The binder covers a patch of a Streptomyces DUF952 domain-containing protein where a helix bearing valines, alanines and a tyrosine meets strands that present a phenylalanine and a histidine, next to a glycine-rich turn.

Target sequence: MLLHVVPSAVWSAAPDAPYAPGSLATEGFVHCSADEASALVVAEARYRDVPGPLLVLVIDEERLAGEVRWEGSGGTLFPHVYGPIERDAVTRVLEVRRDADGRARELTPRA

The starting design, a 70-residue minibinder: MLKLKNFKIIPDPRGLEVIFYLEDGKEMPLLAENEDYEELRKELKKYFTEEDVKKIIKNVKEVWDEFKRQ

Backbone model:
């Protein structure tokens, strides 16, 4: 299972195409998270000031056409997907609950 | 100075948990709550050599940068 943090507006922008965030074009891969703690750190560090619903895609690795490589340095490895994320590889969509000061507190099922 | 064998950086909702594995078999955790690398360097110098401190900070920065690129 892989996780990916994305604003709702970005996720919804091209719903009939595989999901291809900017990093795919600029870096050659999609940044993902291995667990909820990592996804919450991303939400806090990257998206704290981004308005609107913030989502976490739950991705089944076995449904991806792109290779998943575990890359990084210093003994910390991160999952990178070398290709777009097929929409049918996303098995659940969660929402980041933020508190009053904008901190990312938990992941909740999307209603 | 502590003899560092290896270290691992683990995501935590409060920041990054750095676990130091020492040559004597002990583990020492440290929570890096933010990207204040000067403060982190000051704290790490209490325990580790300058060479180890530079390596630790380099990797902590790379992990923070990973999270910020998503």
């Amino acid at each position: 299972m892989l996780l990916h943090v994305v604003p709702s507006a970005v996720w919804s922008a091209a719903p009939d195409a595989p999901y291809a965030p900017g990093s795919l074009a600029t870096e050659g891969f999609v940044h993902c998270s291995a667990d909820e703690a990592s996804a919450l750190v991303v939400a806090e560090a990257r998206y704290r000031d981004v308005p609107g619903p913030l989502l976490v895609l739950v991705i089944d690795e076995e449904r991806l056409a792109g290779e998943v490589r575990w890359e990084g340095s210093g003994g910390t490895l991160f999952p990178h997907v070398y290709g777009p994320i097929e929409r049918d590889a996303v098995t659940r969509v969660l929402e980041v609950r933020r508190d009053a000061d904008g901190r990312a507190r938990e992941l909740t099922p999307r209603a | 100075m502590l003899k560092l064998k290896n270290f691992k950086i683990i995501p935590d909702p409060r920041g990054l948990e750095v676990i130091f594995y020492l040559e004597d078999g002990k583990e020492m955790p440290l929570l890096a709550e933010n990207e204040d690398y000067e403060e982190l360097r000051k704290e790490l110098k209490k325990y580790f050599t300058e060479e180890d401190v530079k390596k630790i900070i380099k990797n902590v920065k790379e992990v923070w940068d990973e999270f910020k690129r998503q």

All structures and changes in binding here are computed, and none is measured. Each variant makes one or two replacements in the running best, which at first is the starting design.

## Variant 1

Problem: Pick the right word for the predicted binding of D12→L: stronger or weaker?

Solution: Neither; about equal. In a binder loop, D12 only grazes target V41, and leucine merely brushes A37 and V41, apparently too lightly for its hydrophobicity to pay. The running best is unchanged.

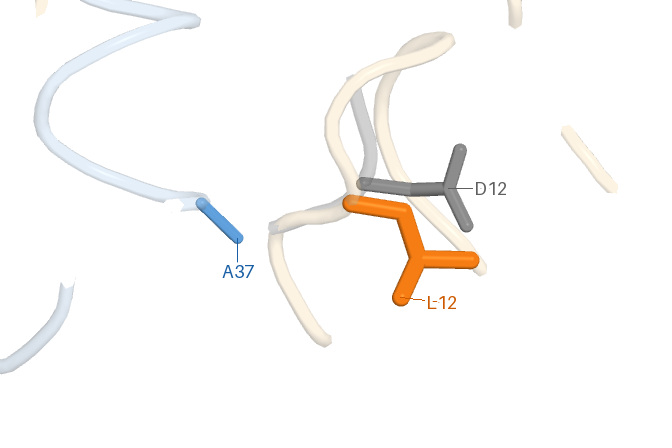
D12→L beside target A37, with the old side chain gray, the new one orange and target residues blue. Only one of the repeated predictions is pictured each time, with dashes for its possible hydrogen bonds; the text follows the consensus of the predictions, so the two can differ.

## Variant 2

Problem: Does D12→V tend to improve or spoil modelled binding?

Solution: It seems to do neither. Valine also just skims target A37 and V41. Elsewhere, binder W64 settles against V41, while contacts such as binder V63 with target F78 are lost. D12 stays.

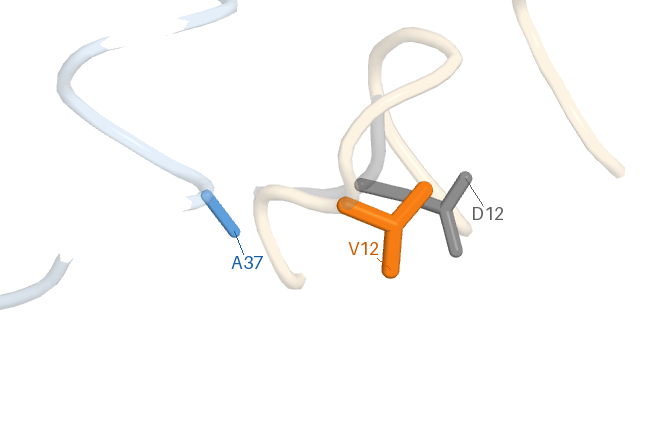
D12→V beside target A37.

## Variant 3

Problem: Is R69→E predicted to make a better or a worse binder?

Solution: Neither; it stays comparable. Either side chain, on the binder's second helix, rests against target H31. Glutamate brings a like charge near target E27, at no evident net cost. R69 stays.

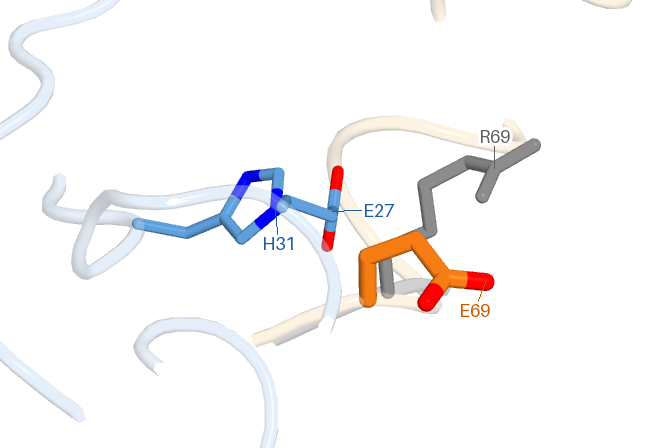
R69→E with target E27 and H31.

## Variant 4

Problem: Say whether F7→T/W64→I compromises computed binding.

Solution: No, it is about the same. F7, on the binder's first strand, grazes target G74, and W64, on its second helix, grazes V41 and A45. Neither smaller residue keeps a steady contact. Binder I9 and N59 lose hydrogen bonds, while E62 gains one to the backbone of target G74, perhaps in compensation. Neither replacement is kept.

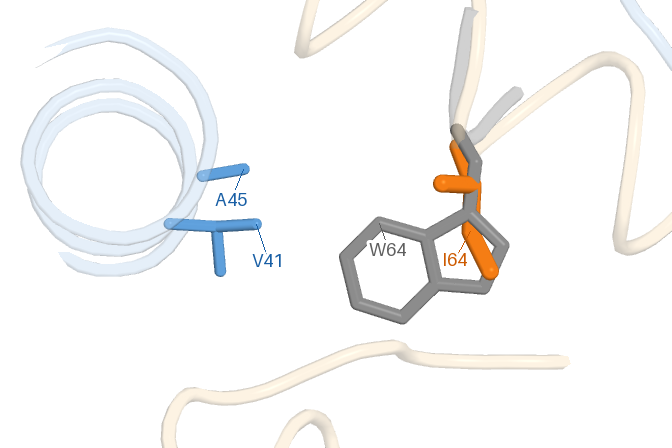
W64→I with target V41 and A45.

## Variant 5

Problem: Is I9→K bad news for predicted binding?

Solution: Yes, it suffers. I9, on the binder's first strand, hydrogen-bonds through its backbone to target T76, whereas the lysine variant cannot be placed reliably. Lysine has the same backbone groups, so that bond alone does not explain the loss; the β-branched isoleucine may help hold the strand in position. I9 stays.

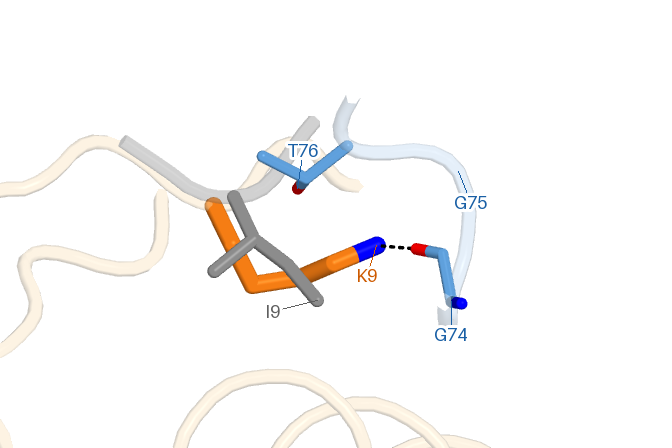
I9→K with target G74, G75 and T76.

## Variant 6

Problem: Which word fits the modelled binding of F7→Y: stronger or weaker?

Solution: Neither; about equal. Tyrosine gives up phenylalanine's slight touch on target G74. Hydrogen bonds around target S73 and G74 are reshuffled, with binder N59 letting go, E62 switching to G74 and E66 taking up S73. F7 stays.

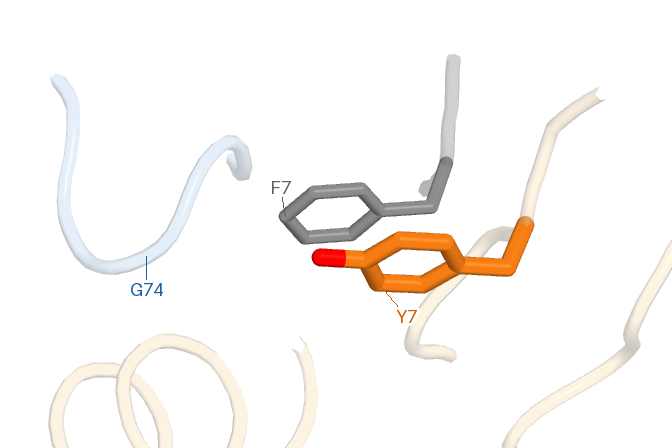
F7→Y near target G74.

## Variant 7

Problem: Would you expect R69→L to improve or spoil binding?

Solution: It is predicted to do neither. Arginine lies against target H31, while leucine only brushes S23, E27 and H31. With positive, negative and neutral residues faring alike, charge here seems to matter little. R69 stays.

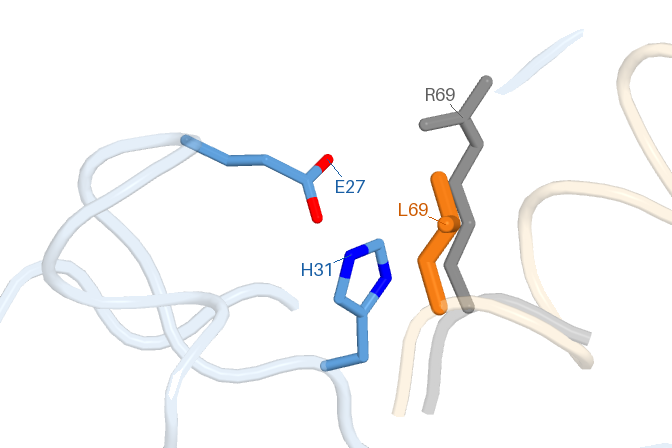
R69→L with target E27 and H31.

## Variant 8

Problem: Assess whether F7→A gives a better or a worse predicted binder.

Solution: Neither; it remains comparable. The faint contact with target G74 disappears, and nearby hydrogen bonds rearrange. The ring appears dispensable, but removing it gains nothing, so the starting design remains the running best.

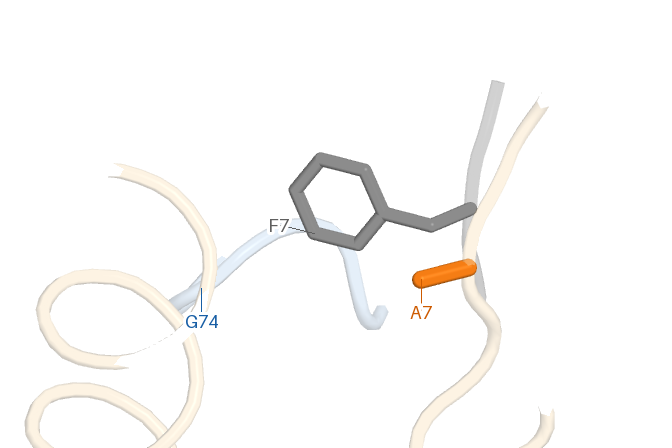
F7→A near target G74.

## Variant 9

Problem: Does Q70→N compromise predicted binding?

Solution: It doesn't; it strengthens it. At the binder's C-terminus, glutamine lies against target H31 and V42 and hydrogen-bonds through its backbone to Y47. Asparagine nestles against V42 and Y47, bonding to Y47 and to the backbone of target V5. Being one methylene shorter probably positions its amide better for these partners. N70 is carried forward.

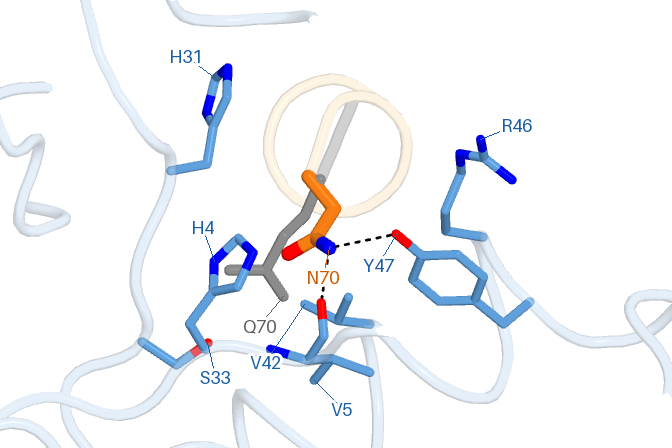
Q70→N among target H4, V5, H31, S33, V42, R46 and Y47.

## Variant 10

Problem: Does E62→V/F67→S spell trouble for modelled binding?

Solution: Yes, it suffers greatly. Both positions lie on the binder's second helix. Residue 62 only grazes target S73 before and after, but F67 sits against S38, V41, V42 and F78, of which serine keeps just F78. Uncovering that largely hydrophobic patch is a plausible cause, though the replacements are not tested separately. Both are dropped.

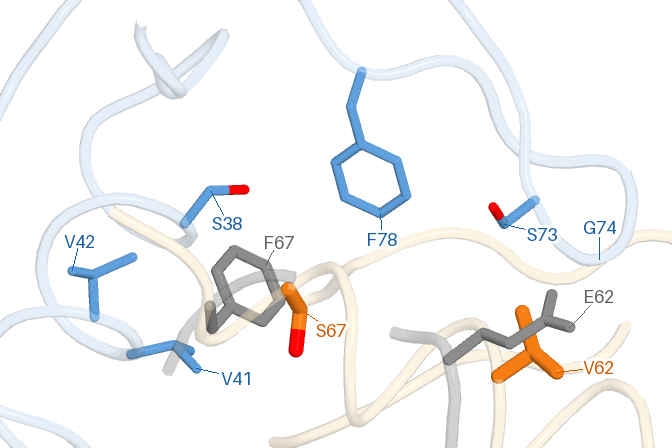
E62→V/F67→S with target S38, V41, V42, S73, G74 and F78.

## Variant 11

Problem: Choose the word for computed binding after K68→Q: stronger or weaker?

Solution: Weaker. On the binder's second helix, both residues lean on target A45, and glutamine even adds a backbone hydrogen bond to R46. The contacts do not explain the decline. K68 stays.

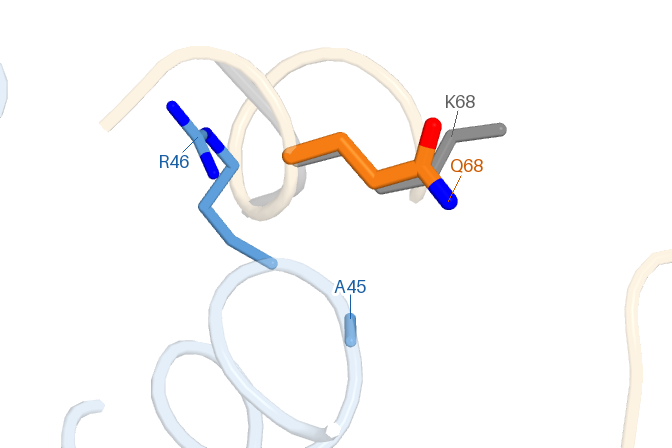
K68→Q with target A45 and R46.

## Variant 12

Problem: Does N70→V tend to improve or spoil predicted binding?

Solution: It tends to spoil it. Valine rests against target R46 and Y47, but the hydrogen bonds to V5 and Y47 are gone. Nonpolar contact seems a poor substitute for a well-placed amide, and N70 stays.

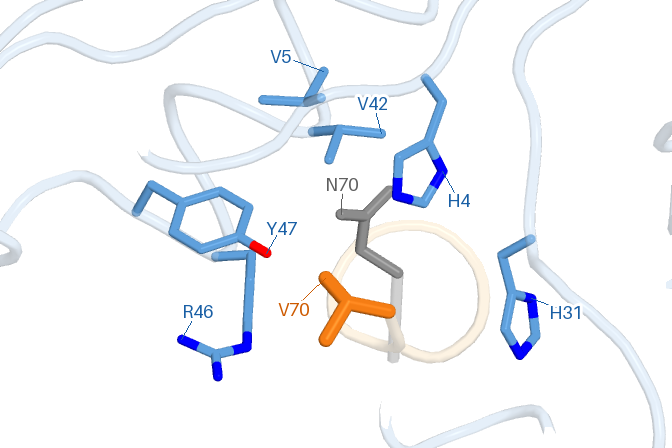
N70→V among target H4, V5, H31, V42, R46 and Y47.

## Variant 13

Problem: Judge whether F67→L is modelled as a better or a worse binder.

Solution: A better binder. Leucine releases target S38 but retains V41, V42 and F78. Binder P11 shifts from target A37 to F78, and binder P13 meets A37. Leucine may cover the hydrophobic patch, as serine cannot, while letting its neighbours settle better than the ring does. L67 is carried forward.

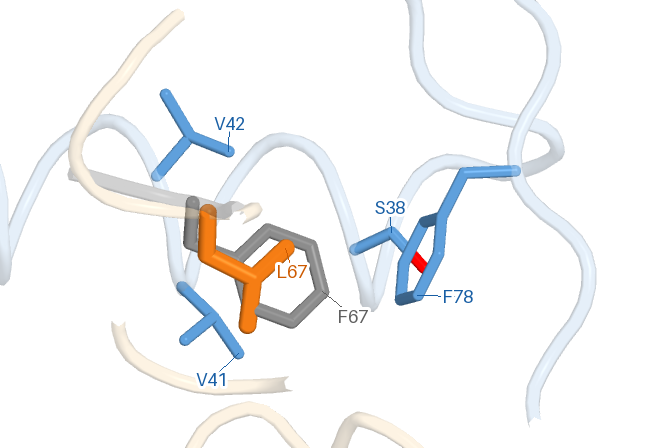
F67→L with target S38, V41, V42 and F78.

## Variant 14

Problem: Say whether V63→Y compromises predicted binding.

Solution: Yes, severely. V63, on the binder's second helix, fits against target G74 and F78. With tyrosine, no dependable arrangement of the complex emerges, suggesting too little room for a large ring. V63 stays.

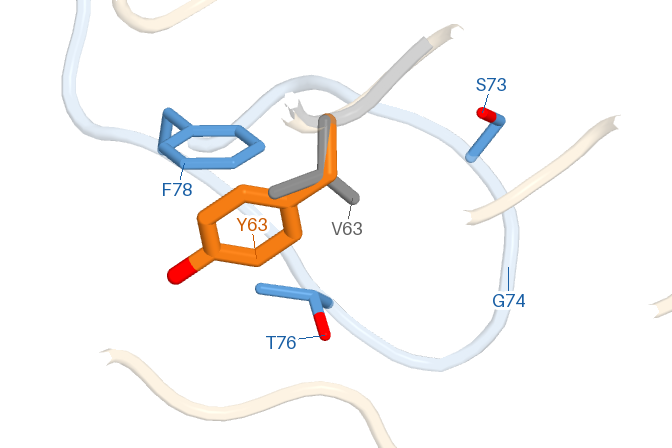
V63→Y with target S73, G74, T76 and F78.

## Variant 15

Problem: Is N59→S/V63→G bad news for computed binding?

Solution: Yes, it falls sharply. From the binder's second helix, N59 contacts target G74, and V63 contacts G74 and F78; once they are replaced, the binder's placement is uncertain. Glycine removes a packing side chain and can loosen a helix, but serine may share the blame. Neither is kept.

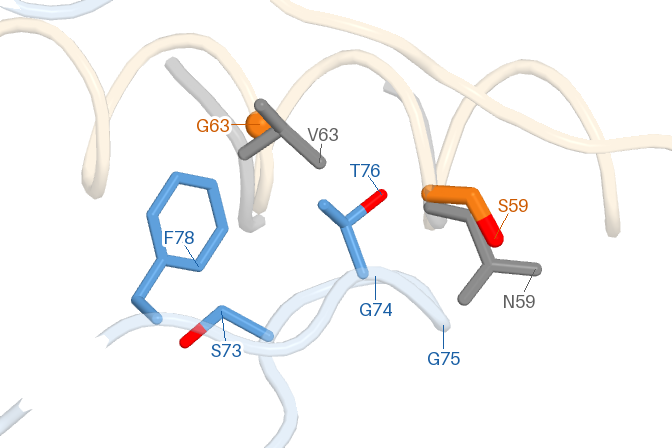
N59→S/V63→G laid onto the earlier design's pose, with target S73, G74, G75, T76 and F78.

## Variant 16

Problem: Pick the word for the predicted binding of L31→I/W64→Y: stronger or weaker?

Solution: Stronger. Position 31, on the binder's third strand, has no lasting target contact with either residue. Y64 lies against target V41 and A45, as W64 does in the running best. Binder P13 gains target L40, and binder K68 gains a backbone hydrogen bond to R46, while binder P11 leaves F78. A subtle reseating may be responsible, though neither replacement can be credited alone. Both are carried forward.

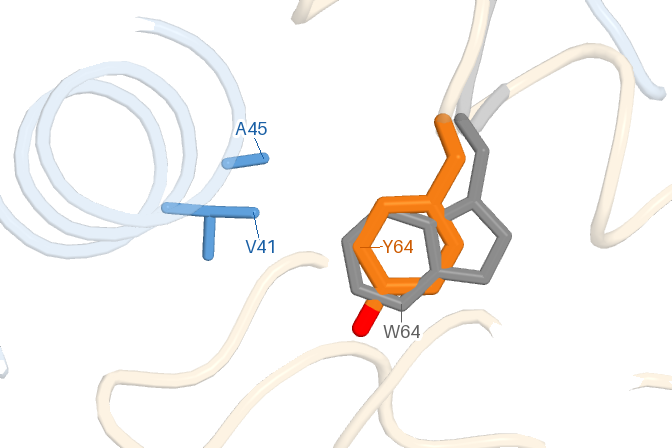
W64→Y with target V41 and A45.

## Variant 17

Problem: Is E66→K expected to improve or spoil binding?

Solution: It is predicted to spoil it badly. E66, on the binder's second helix, hydrogen-bonds to target H31, S73 and H80 and lies against F78. The lysine variant finds no convincing position on the target. Lysine cannot accept hydrogen bonds as a carboxylate does, so it probably breaks this network. E66 stays.

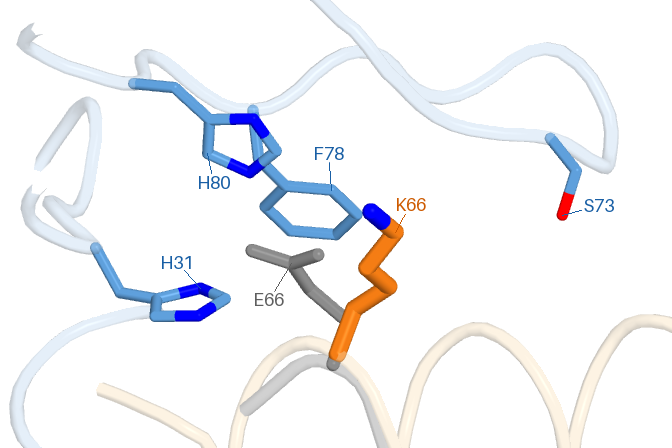
E66→K with target H31, S73, F78 and H80.

## Variant 18

Problem: Does G15→Y/N59→Y make a better or a worse predicted binder?

Solution: A far worse binder. G15, in a binder loop, grazes target V41, and N59 rests on target G74, but neither tyrosine holds a steady contact. Hydrogen bonds from binder I9 to target T76 and from binder E62 to G74 vanish, and binder R14 nears the like-charged target R105. Bulk at either position may displace the binder. Both replacements are dropped.

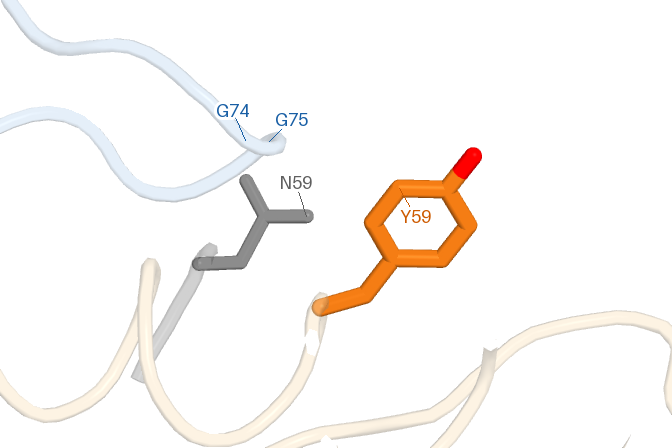
N59→Y with target G74 and G75.

## What the target wants

The best design overall is variant 16, carrying L31→I/W64→Y/F67→L/Q70→N. It is predicted to bind far better than the start, and its interface is modelled with confidence.

Its sequence: MLKLKNFKIIPDPRGLEVIFYLEDGKEMPLIAENEDYEELRKELKKYFTEEDVKKIIKNVKEVYDELKRN

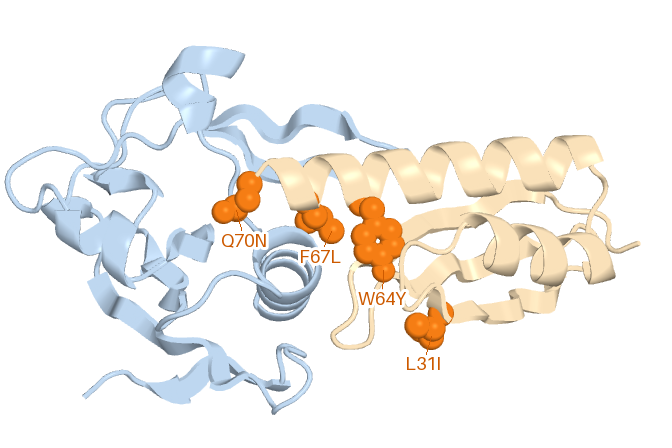
The whole final complex, with the target pale blue, the binder pale orange and side chains that differ from the start as orange spheres.

The predictions favor an interface carried by the binder's second helix and C-terminus. They prefer a compact valine at 63 against target G74 and F78, and a glutamate at 66 bonded to target H31, S73 and H80. At 67, leucine suits the patch of target V41, V42 and F78 better than phenylalanine does. At 70, asparagine's short amide, reaching target V5 and Y47, beats glutamine and valine.

They also favor keeping binder I9 beside target T76 and binder K68 against target A45. Binder Y64, over target V41 and A45, is supported only together with I31. Binder positions 7, 12 and 69 tolerate the replacements tried but gain nothing from them.

The predictions argue against lysine at binder position 9 or 66, glutamine at 68 and a large ring at 63. Judging only from paired replacements, they also discourage cutting 63 or 67 down to a tiny residue, or putting tyrosines at 15 and 59.